# Reading a Nanobody Interface, One Replacement at a Time

The target is an HTH HARE-type domain-containing protein from Paenibacillus, and the binder is a nanobody. The binding site poses a mixed chemical problem. Greasy patches lie beside lysines, arginines and glutamates, so a binder needs nonpolar side chains in some places and matched charges in others. The site also exposes stretches of backbone that can hydrogen-bond, but only to a partner placed close enough.

Both the poses and the rankings here come from computer-predicted structures judged at the binding interface; nothing has been measured.

Target sequence: MTKVTQTQAVIEAMKQKGGYATLKELYVDVRQVEGVEWKTKTPDATIRRIVQNQKYFFKIRAGLWGLNEMKDSLPLEVIENNESNK

Starting nanobody sequence: QVQLVESGGGLVQAGGSLRLSCAASGADLRDFFMTWFRQAPGKEREFVAAVGSSGGSATYLPSVKGRFTISRDNAKNTVYLQMSSLKPEDTAVYYCGGREFDRRTRTPSSYYWGQGTQVTVSS

In silico complex, binder last:
């Protein structure tokens, strides 16, 4: 069995959603990725921590995250910055 | 209710071509981000290609780039995967999927999946 890191599991779950996903979707989908171990009793909190890694992920809005690797293929309205939200 | 139905799979010799279709009912795909995935027996589902709404660029799995083309025909409410230079390792069930994004609330819809279509590439 090939081991999968927790970070790689989040990346894979996002790819399965086309490159962006809500935290609610990730809480379910990431734990279904084969080859990953979840030792904590708070895996949702671990997932929230993992998506903070700006090497792999970017925030679209509260609770909605995107994968940098696929950013160019995402709908423009998903990645659009909105200065009126100040 | 949104339904996605794949078609166009079959048996083809290595080096051959196939065109897969993903037809939608219950929604207008014009506003959807659409994706093809594949799953070979005993393997994890693998991203193949994605295309955004009108005017977006496409992204491809590196091993299929240059051989596969994703496209859409909004008049037919259909997304295609044109596969050429097929190899035995392309053998899999191919799934289309997609979701809509509400620009005002910045909230994606649920992700919709088709049932899949089998592609078998013989050597």
């Amino acid at each position: 069995m090939t081991k999968v890191t927790q970070t790689q599991a989040v990346i894979e779950a996002m790819k399965q959603k086309g490159g962006y996903a809500t935290l609610k979707e990730l809480y379910v989908d990431v734990r279904q990725v084969e080859g990953v171990e979840w030792k904590t009793k708070t895996p949702d909190a671990t997932i929230r921590r993992i998506v903070q890694n700006q090497k792999y992920f970017f925030k679209i809005r509260a609770g909605l995250w995107g994968l940098n690797e696929m950013k160019d293929s995402l709908p423009l309205e998903v990645i659009e910055n909105n200065e009126s939200n100040k | 209710q949104v339904q996605l139905v794949e078609s166009g799979g079959g048996l083809v010799q290595a080096g051959g071509s196939l065109r897969l279709s993903c037809a939608a009912s219950g929604a207008d795909l014009r506003d959807f981000f659409m994706t093809w995935f594949r799953q070979a027996p005993g393997k994890e589902r693998e991203f193949v290609a994605a295309v955004g709404s009108s005017g977006g660029s496409a992204t491809y799995l590196p091993s299929v780039k240059g051989r596969f083309t994703i496209s859409r025909d909004n008049a037919k409410n259909t997304v295609y995967l044109q596969m050429s230079s097929l190899k035995p390792e392309d053998t899999a069930v191919y799934y289309c999927g997609g979701r809509e994004f509400d620009r005002r609330t910045r909230t994606p819809s649920s992700y919709y999946w088709g049932q899949g279509t089998q592609v078998t590439v013989s050597s």

Binder residues are numbered sequentially along the chain, not by an antibody scheme. On the target, Y20, L64, L74, P75 and V78 supply much of the nonpolar surface, K15, K17 and R61 the positive charge, and E25 and E77 negative charge. In the starting pose, the binder's F33 (CDR1) covers Y20, L74 and P75, while F101 and P108 (CDR3) cover L64 and its neighbors. R99 (CDR3) forms a salt bridge with E25. This starting design is the first current lead.

## 1. S57D

This variant replaces a CDR2 serine with aspartate, S57D. It scores level with the current lead, which stays in place. S57 hydrogen-bonds to the backbone of the target's D72; D57 loses that bond and only grazes L76. Since the ranking hardly moves, the lost bond probably contributes little to the score.

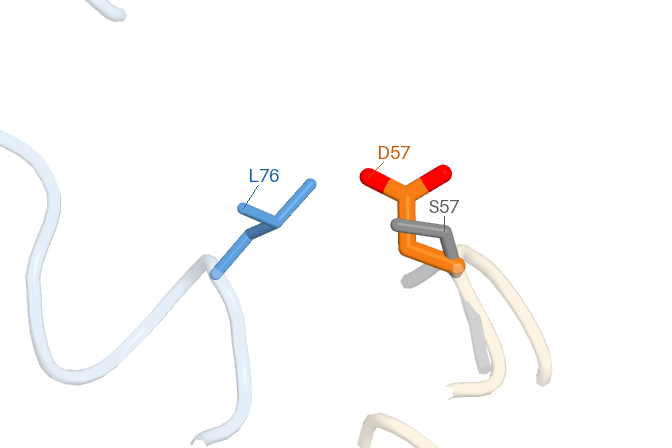
Close-up of S57D near the target's L76, with the old side chain in gray, the new one in orange and the target in blue. Dashes in these pictures mark polar contacts in a single prediction; a bond that most other predictions lack is treated as absent in the text.

## 2. T35Q and G52Y

Two replacements come together: T35Q in CDR1 and G52Y in CDR2. The pair is expected to enhance affinity, and it becomes the current lead. T35 makes only slight contact with the target's G18, whereas the side chain of Q35 rests against G18 and hydrogen-bonds to its backbone. G52 had little more than a brush with S73; Y52 now covers P75 and E77. Both new side chains are larger, which likely helps them reach the target, but the credit cannot be divided between them.

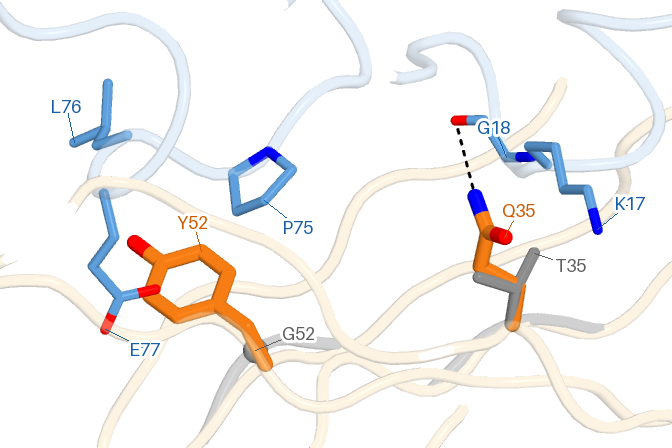
Close-up of T35Q and G52Y with the target's K17, G18, P75, L76 and E77, the old binder laid onto the new pose.

## 3. F33N and R106G

Here F33N in CDR1 is paired with R106G in CDR3. The variant scores far below the current lead and is set aside. F33 had been lying against Y20 and P75. R106 had been bonding to R61 through its own backbone and to the backbone of V78 through its side chain. Neither new residue can be placed with confidence, so its contacts are unknown. Glycine has no side chain with which to replace arginine's bond to V78, a probable part of the loss, though F33N may matter as much.

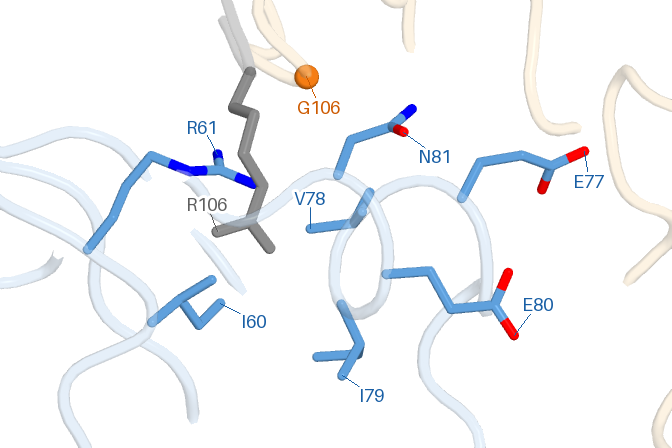
Close-up of R106G with the target's I60, R61, E77, V78, I79, E80 and N81.

## 4. A58P

A single CDR2 replacement, A58P, swaps alanine for proline. By the score it is superior to the current lead, and it takes over that role. Neither A58 nor P58 has a lasting contact with the target. Nearby, Y52 gains packing against S73 and a side-chain hydrogen bond to its backbone, while T107 gives up its hydrogen bond to R61. Any benefit of proline must therefore be indirect, and the contacts do not show how it arises.

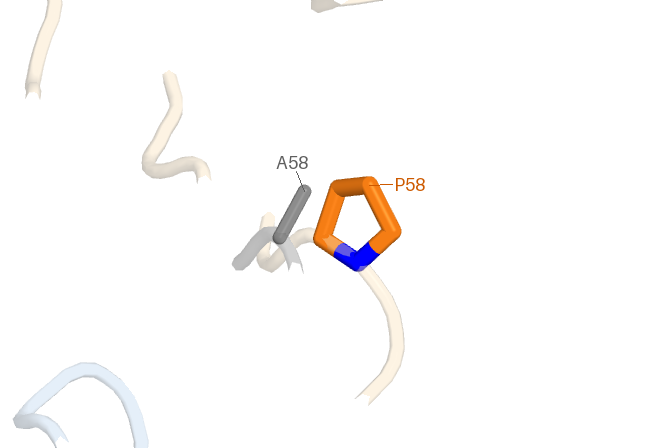
Close-up of A58P, where no target residue is close enough to be drawn.

## 5. F33Q and F101H

Two phenylalanines are replaced, F33Q in CDR1 and F101H in CDR3. The variant scores below the current lead, which is kept. Q33 still touches Y20 and hydrogen-bonds to the backbone of K17, but it leaves L74 and P75. H101 abandons E77 and V78 to pack against and hydrogen-bond to Y20. The whole pose shifts, and Q35 loses its contacts with G18. Polar side chains are probably a poor exchange for nonpolar cover here, although the two replacements cannot be judged separately.

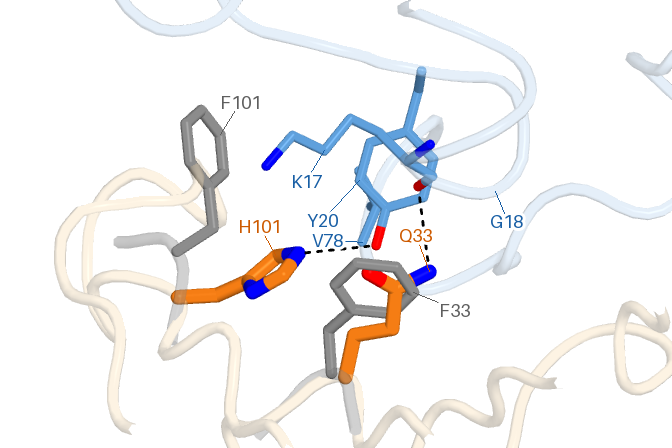
Close-up of F33Q and F101H with the target's K17, G18, Y20 and V78, the old binder laid onto the new pose.

## 6. P108G

In CDR3, P108G replaces proline with glycine. The change is expected to reduce affinity, so P108 remains. Proline covers Y20, T22 and L64; G108 does no more than skim E25. R99 gains a hydrogen bond to the backbone of K17, but R103 loses its packing against E77. Glycine's lack of a side chain likely leaves the nonpolar patch uncovered.

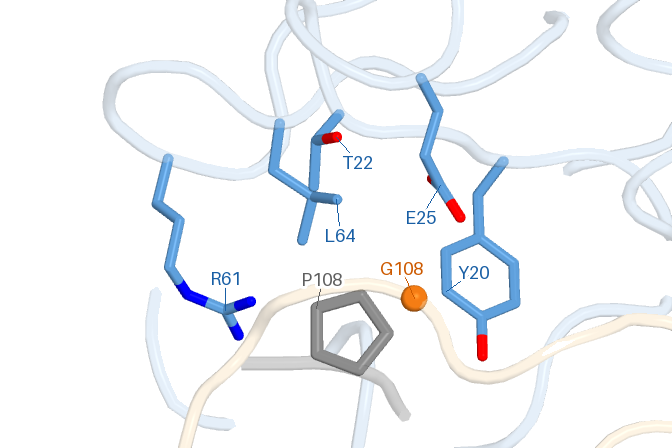
Close-up of P108G with the target's Y20, T22, E25, R61 and L64.

## 7. F33V and P108H

This variant joins F33V in CDR1 to P108H in CDR3. It is far inferior by the score, and neither replacement is carried forward. F33 had covered Y20, L74 and P75, and P108 had covered Y20, T22 and L64. The prediction does not settle on a reliable position for V33 or H108. Valine is smaller than phenylalanine and histidine more polar than proline, so weaker nonpolar cover is a reasonable guess, with no way to apportion the blame.

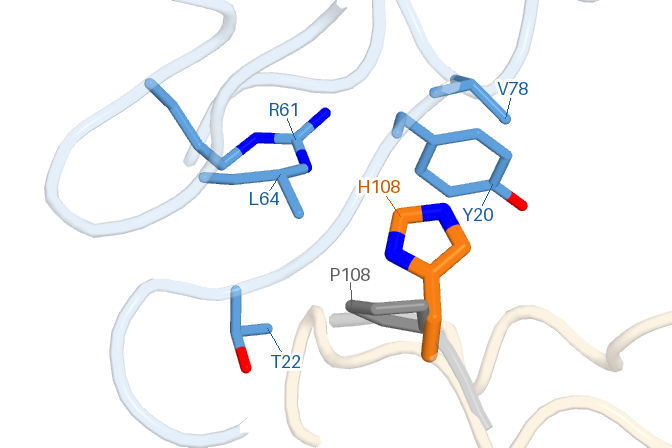
Close-up of P108H with the target's Y20, T22, R61, L64 and V78.

## 8. Y111T

Near the end of CDR3, Y111T replaces tyrosine with threonine. This variant scores far below the current lead, so the tyrosine stays. Y111 lies over K17 and G18, and T111 holds on to K17 alone. R99 gains a bond to the backbone of K17, while Y52 loses its bond to the backbone of S73. Threonine is smaller and lacks the aromatic ring, which probably makes it a weaker partner for the lysine's long side chain.

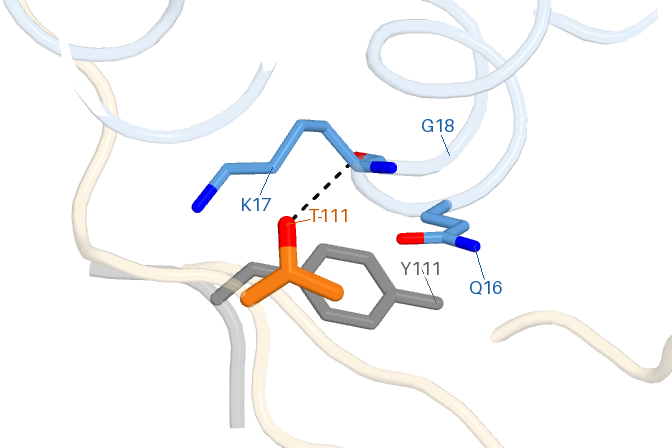
Close-up of Y111T with the target's Q16, K17 and G18.

## 9. R99I and F101H

Both replacements fall in CDR3: R99I and F101H. Together they are expected to reduce affinity greatly, and the current lead is unchanged. R99 pairs its positive charge with E25, packs against Y20 and hydrogen-bonds to that residue's backbone. F101 covers E77 and V78. The new side chains have no dependable placement. Isoleucine carries no charge and cannot replace the salt bridge, a likely contributor, but F101H clouds the comparison.

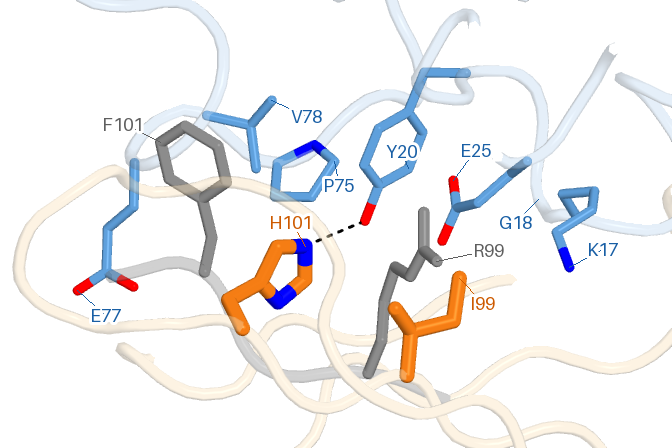
Close-up of R99I and F101H with the target's K17, G18, Y20, E25, P75, E77 and V78.

## 10. T59E and P108N

T59E in CDR2 comes with P108N in CDR3. The result is far inferior to the current lead and is not kept. T59 had been packing against S73, and P108 against Y20, T22 and L64. Where E59 and N108 end up is uncertain. Asparagine is polar where proline offered nonpolar cover, which may explain part of the drop; the share due to T59E is unknown.

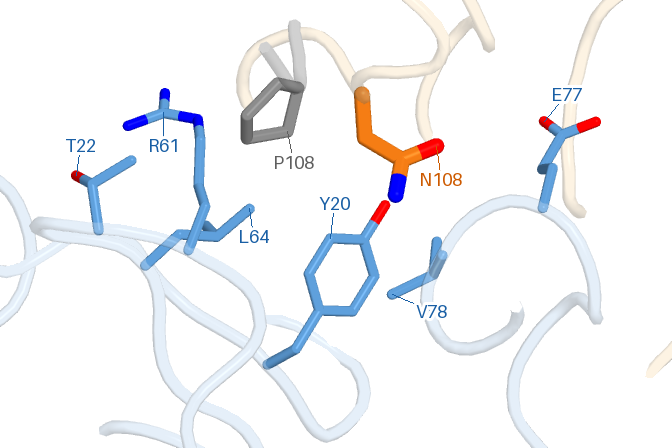
Close-up of P108N with the target's Y20, T22, R61, L64, E77 and V78, the variant laid onto the earlier design's pose.

## 11. F33N

F33N now stands alone, placing asparagine in CDR1 while Y52 remains in CDR2. The variant scores far below the current lead, and F33 is retained. Phenylalanine covers Y20, L74 and P75, but no trustworthy position emerges for N33. In this setting, a smaller, polar side chain probably cannot stand in for the aromatic ring.

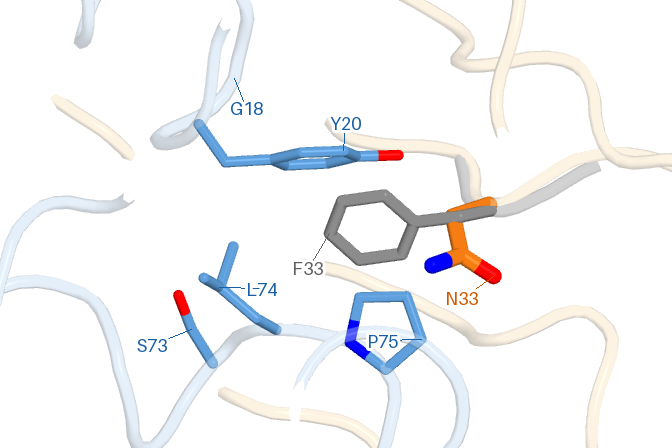
Close-up of F33N with the target's G18, Y20, S73, L74 and P75, the variant laid onto the earlier design's pose.

## 12. Y52L and T59I

Two CDR2 replacements are made together, Y52L and T59I. By the score they are inferior to the current lead, which carries on. L52 keeps P75 but loses both the packing against S73 and the hydrogen bond to its backbone. I59 keeps S73 and adds P75. Farther away, F47 drops M70 and F101 drops E77. Leucine has no polar group to renew tyrosine's hydrogen bond, a plausible part of the cost.

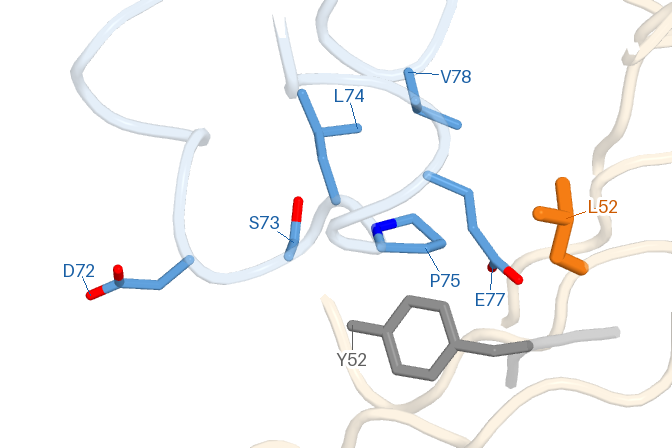
Close-up of Y52L with the target's D72, S73, L74, P75, E77 and V78.

## 13. F33I and F101Y

F33I in CDR1 is combined with F101Y in CDR3. The pair scores far below the current lead and goes no further. I33 touches P75 and E77 but gives up Y20 and L74. Y101 keeps E77 and V78 and adds a hydrogen bond to the backbone of E77, while S53 and S54 also gain bonds to E77. Against that, Y52 loses S73 and Q35 loses its packing on G18. The contacts do not account for so large a drop, a reminder that extra hydrogen bonds need not raise the score.

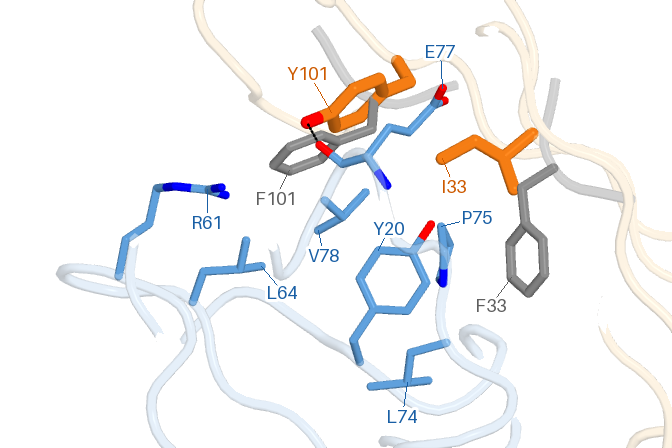
Close-up of F33I and F101Y with the target's Y20, R61, L64, L74, P75, E77 and V78.

## 14. F33N and Y52G

F33N returns, this time with Y52G, which restores the starting glycine in CDR2. The combination is expected to enhance affinity, and it becomes the current lead. N33 hydrogen-bonds to the backbone of G18 and packs against P75, though phenylalanine's contacts with Y20 and L74 are gone. G52 keeps a backbone-to-backbone hydrogen bond with S73, and S53 gains one to E77. Small glycine may leave room for N33 to settle. Because Y52G is not tried alone, the gain belongs to the pair.

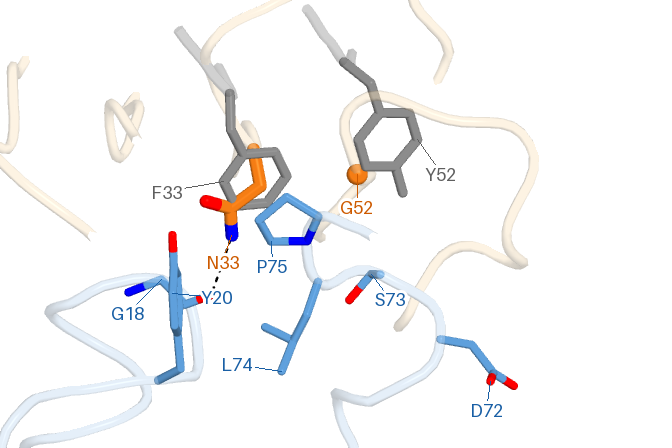
Close-up of F33N and Y52G with the target's G18, Y20, D72, S73, L74 and P75.

## 15. S54T and F101Y

This variant carries S54T in CDR2 and F101Y in CDR3. It is far inferior by the score, so both original residues stay. S54 and T54 each make only marginal contact, first with L76 and then with E77. Y101 hydrogen-bonds to the backbone of E77 but loses P75. The pose shifts: N33 exchanges its bond to G18 for one to Y20, and F37 leaves K15 and Q16 for M70. Tyrosine's added polar group may suit this largely nonpolar pocket poorly, but two replacements are in play.

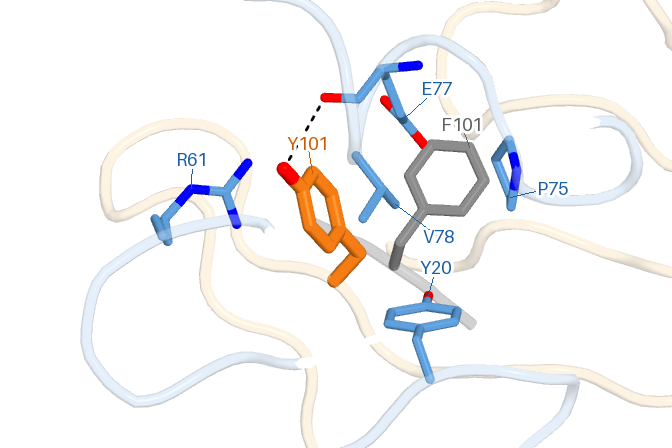
Close-up of F101Y with the target's Y20, R61, P75, E77 and V78.

## 16. F101Y

F101Y is made by itself in CDR3. It is expected to reduce affinity greatly, and F101 is kept. As before, Y101 gains a bond to the backbone of E77, keeps E77 and V78, and loses P75. The pose shifts again, costing N33 its bond to G18 and F37 its contacts with K15 and Q16. This replacement alone is thus enough for a large predicted loss, and the added polarity remains the likeliest reason.

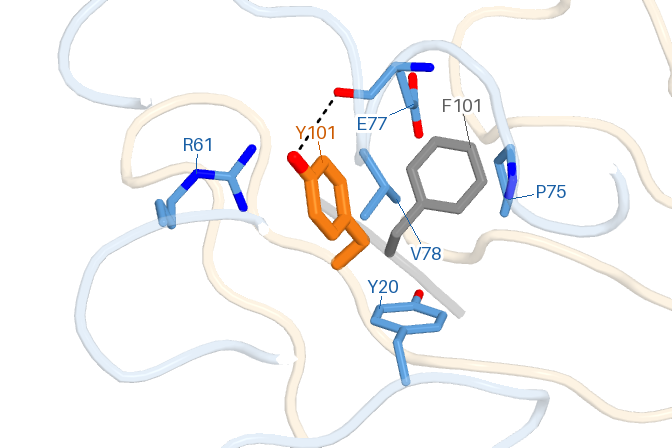
Close-up of F101Y, tried singly, with the target's Y20, R61, P75, E77 and V78.

## 17. N33W

N33W puts a large aromatic residue into CDR1. The variant scores far below the current lead, and N33 stays. W33 gathers more contacts, packing against Y20, P75, E77 and V78 and hydrogen-bonding to E77. Yet N33's bond to the backbone of G18 disappears, the pose shifts, and F37 leaves K15 and Q16. Tryptophan's bulk probably forces that rearrangement.

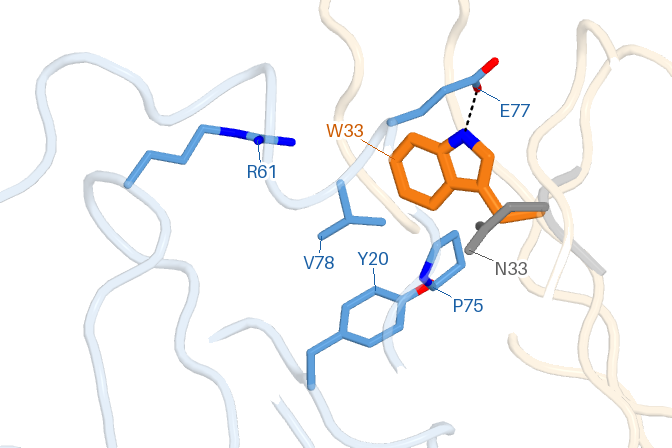
Close-up of N33W with the target's Y20, R61, P75, E77 and V78, the old binder laid onto the new pose.

## 18. Q35T

Q35T returns this CDR1 position to its starting threonine. The variant is far inferior to the current lead, so Q35 is retained. Glutamine packs against G18, while T35 scarcely meets it. S53 also loses its hydrogen bond to E77, though the backbone of S57 gains one to S73. Threonine's shorter side chain likely cannot fill the same space.

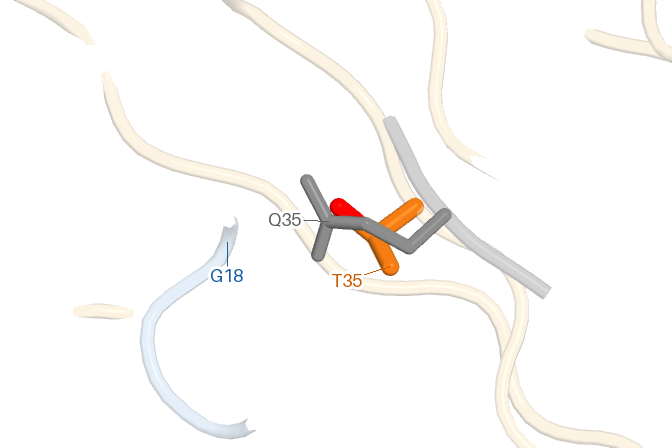
Close-up of Q35T with the target's G18.

## The final design

The best design overall is the F33N and Y52G variant, which scores far above the start. It differs from the start by F33N, T35Q and A58P; position 52 is glycine in both.

Final nanobody sequence: QVQLVESGGGLVQAGGSLRLSCAASGADLRDFNMQWFRQAPGKEREFVAAVGSSGGSPTYLPSVKGRFTISRDNAKNTVYLQMSSLKPEDTAVYYCGGREFDRRTRTPSSYYWGQGTQVTVSS

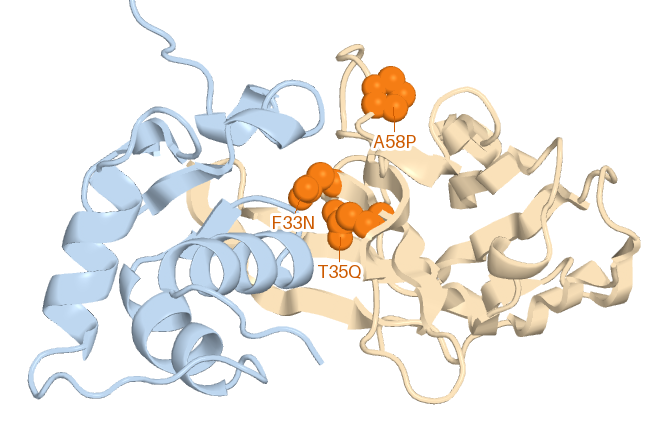
The whole final complex, with the target in pale blue, the binder in pale orange and the side chains that differ from the start as orange spheres.

## What this target wants from a binder

The predictions favor a CDR3 that is nonpolar at its center. Position 101 calls for phenylalanine against P75, E77 and V78; even tyrosine is heavily penalized. Position 108 favors proline over Y20 and L64. Glycine alone is worse there, while histidine and asparagine fail only in company with other replacements. At 111, tyrosine over K17 is strongly preferred to threonine.

Charge matters at the edges. R99 pairs with E25 and bonds to the backbone of Y20, so a positive side chain is the sensible choice, although its loss is tested only alongside F101H. R103 pairs with E77 in the final pose but is never varied. R106 bonds to the backbone of E80, and its removal is seen only together with F33N.

In CDR1, glutamine at 35 is favored for its reach to G18. Position 33 depends on its surroundings: asparagine is poor beside Y52 but good in combination with G52, where tryptophan is far worse. These two positions are best chosen together. Proline at 58 helps without touching the target, for reasons the contacts leave open.

What to avoid, then, is polarity at 101, lost cover at 108 or 111, and bulk at 33 when 52 is glycine. It is also unwise to judge a replacement by its number of contacts, since W33 and Y101 both gain interactions and still rank far lower.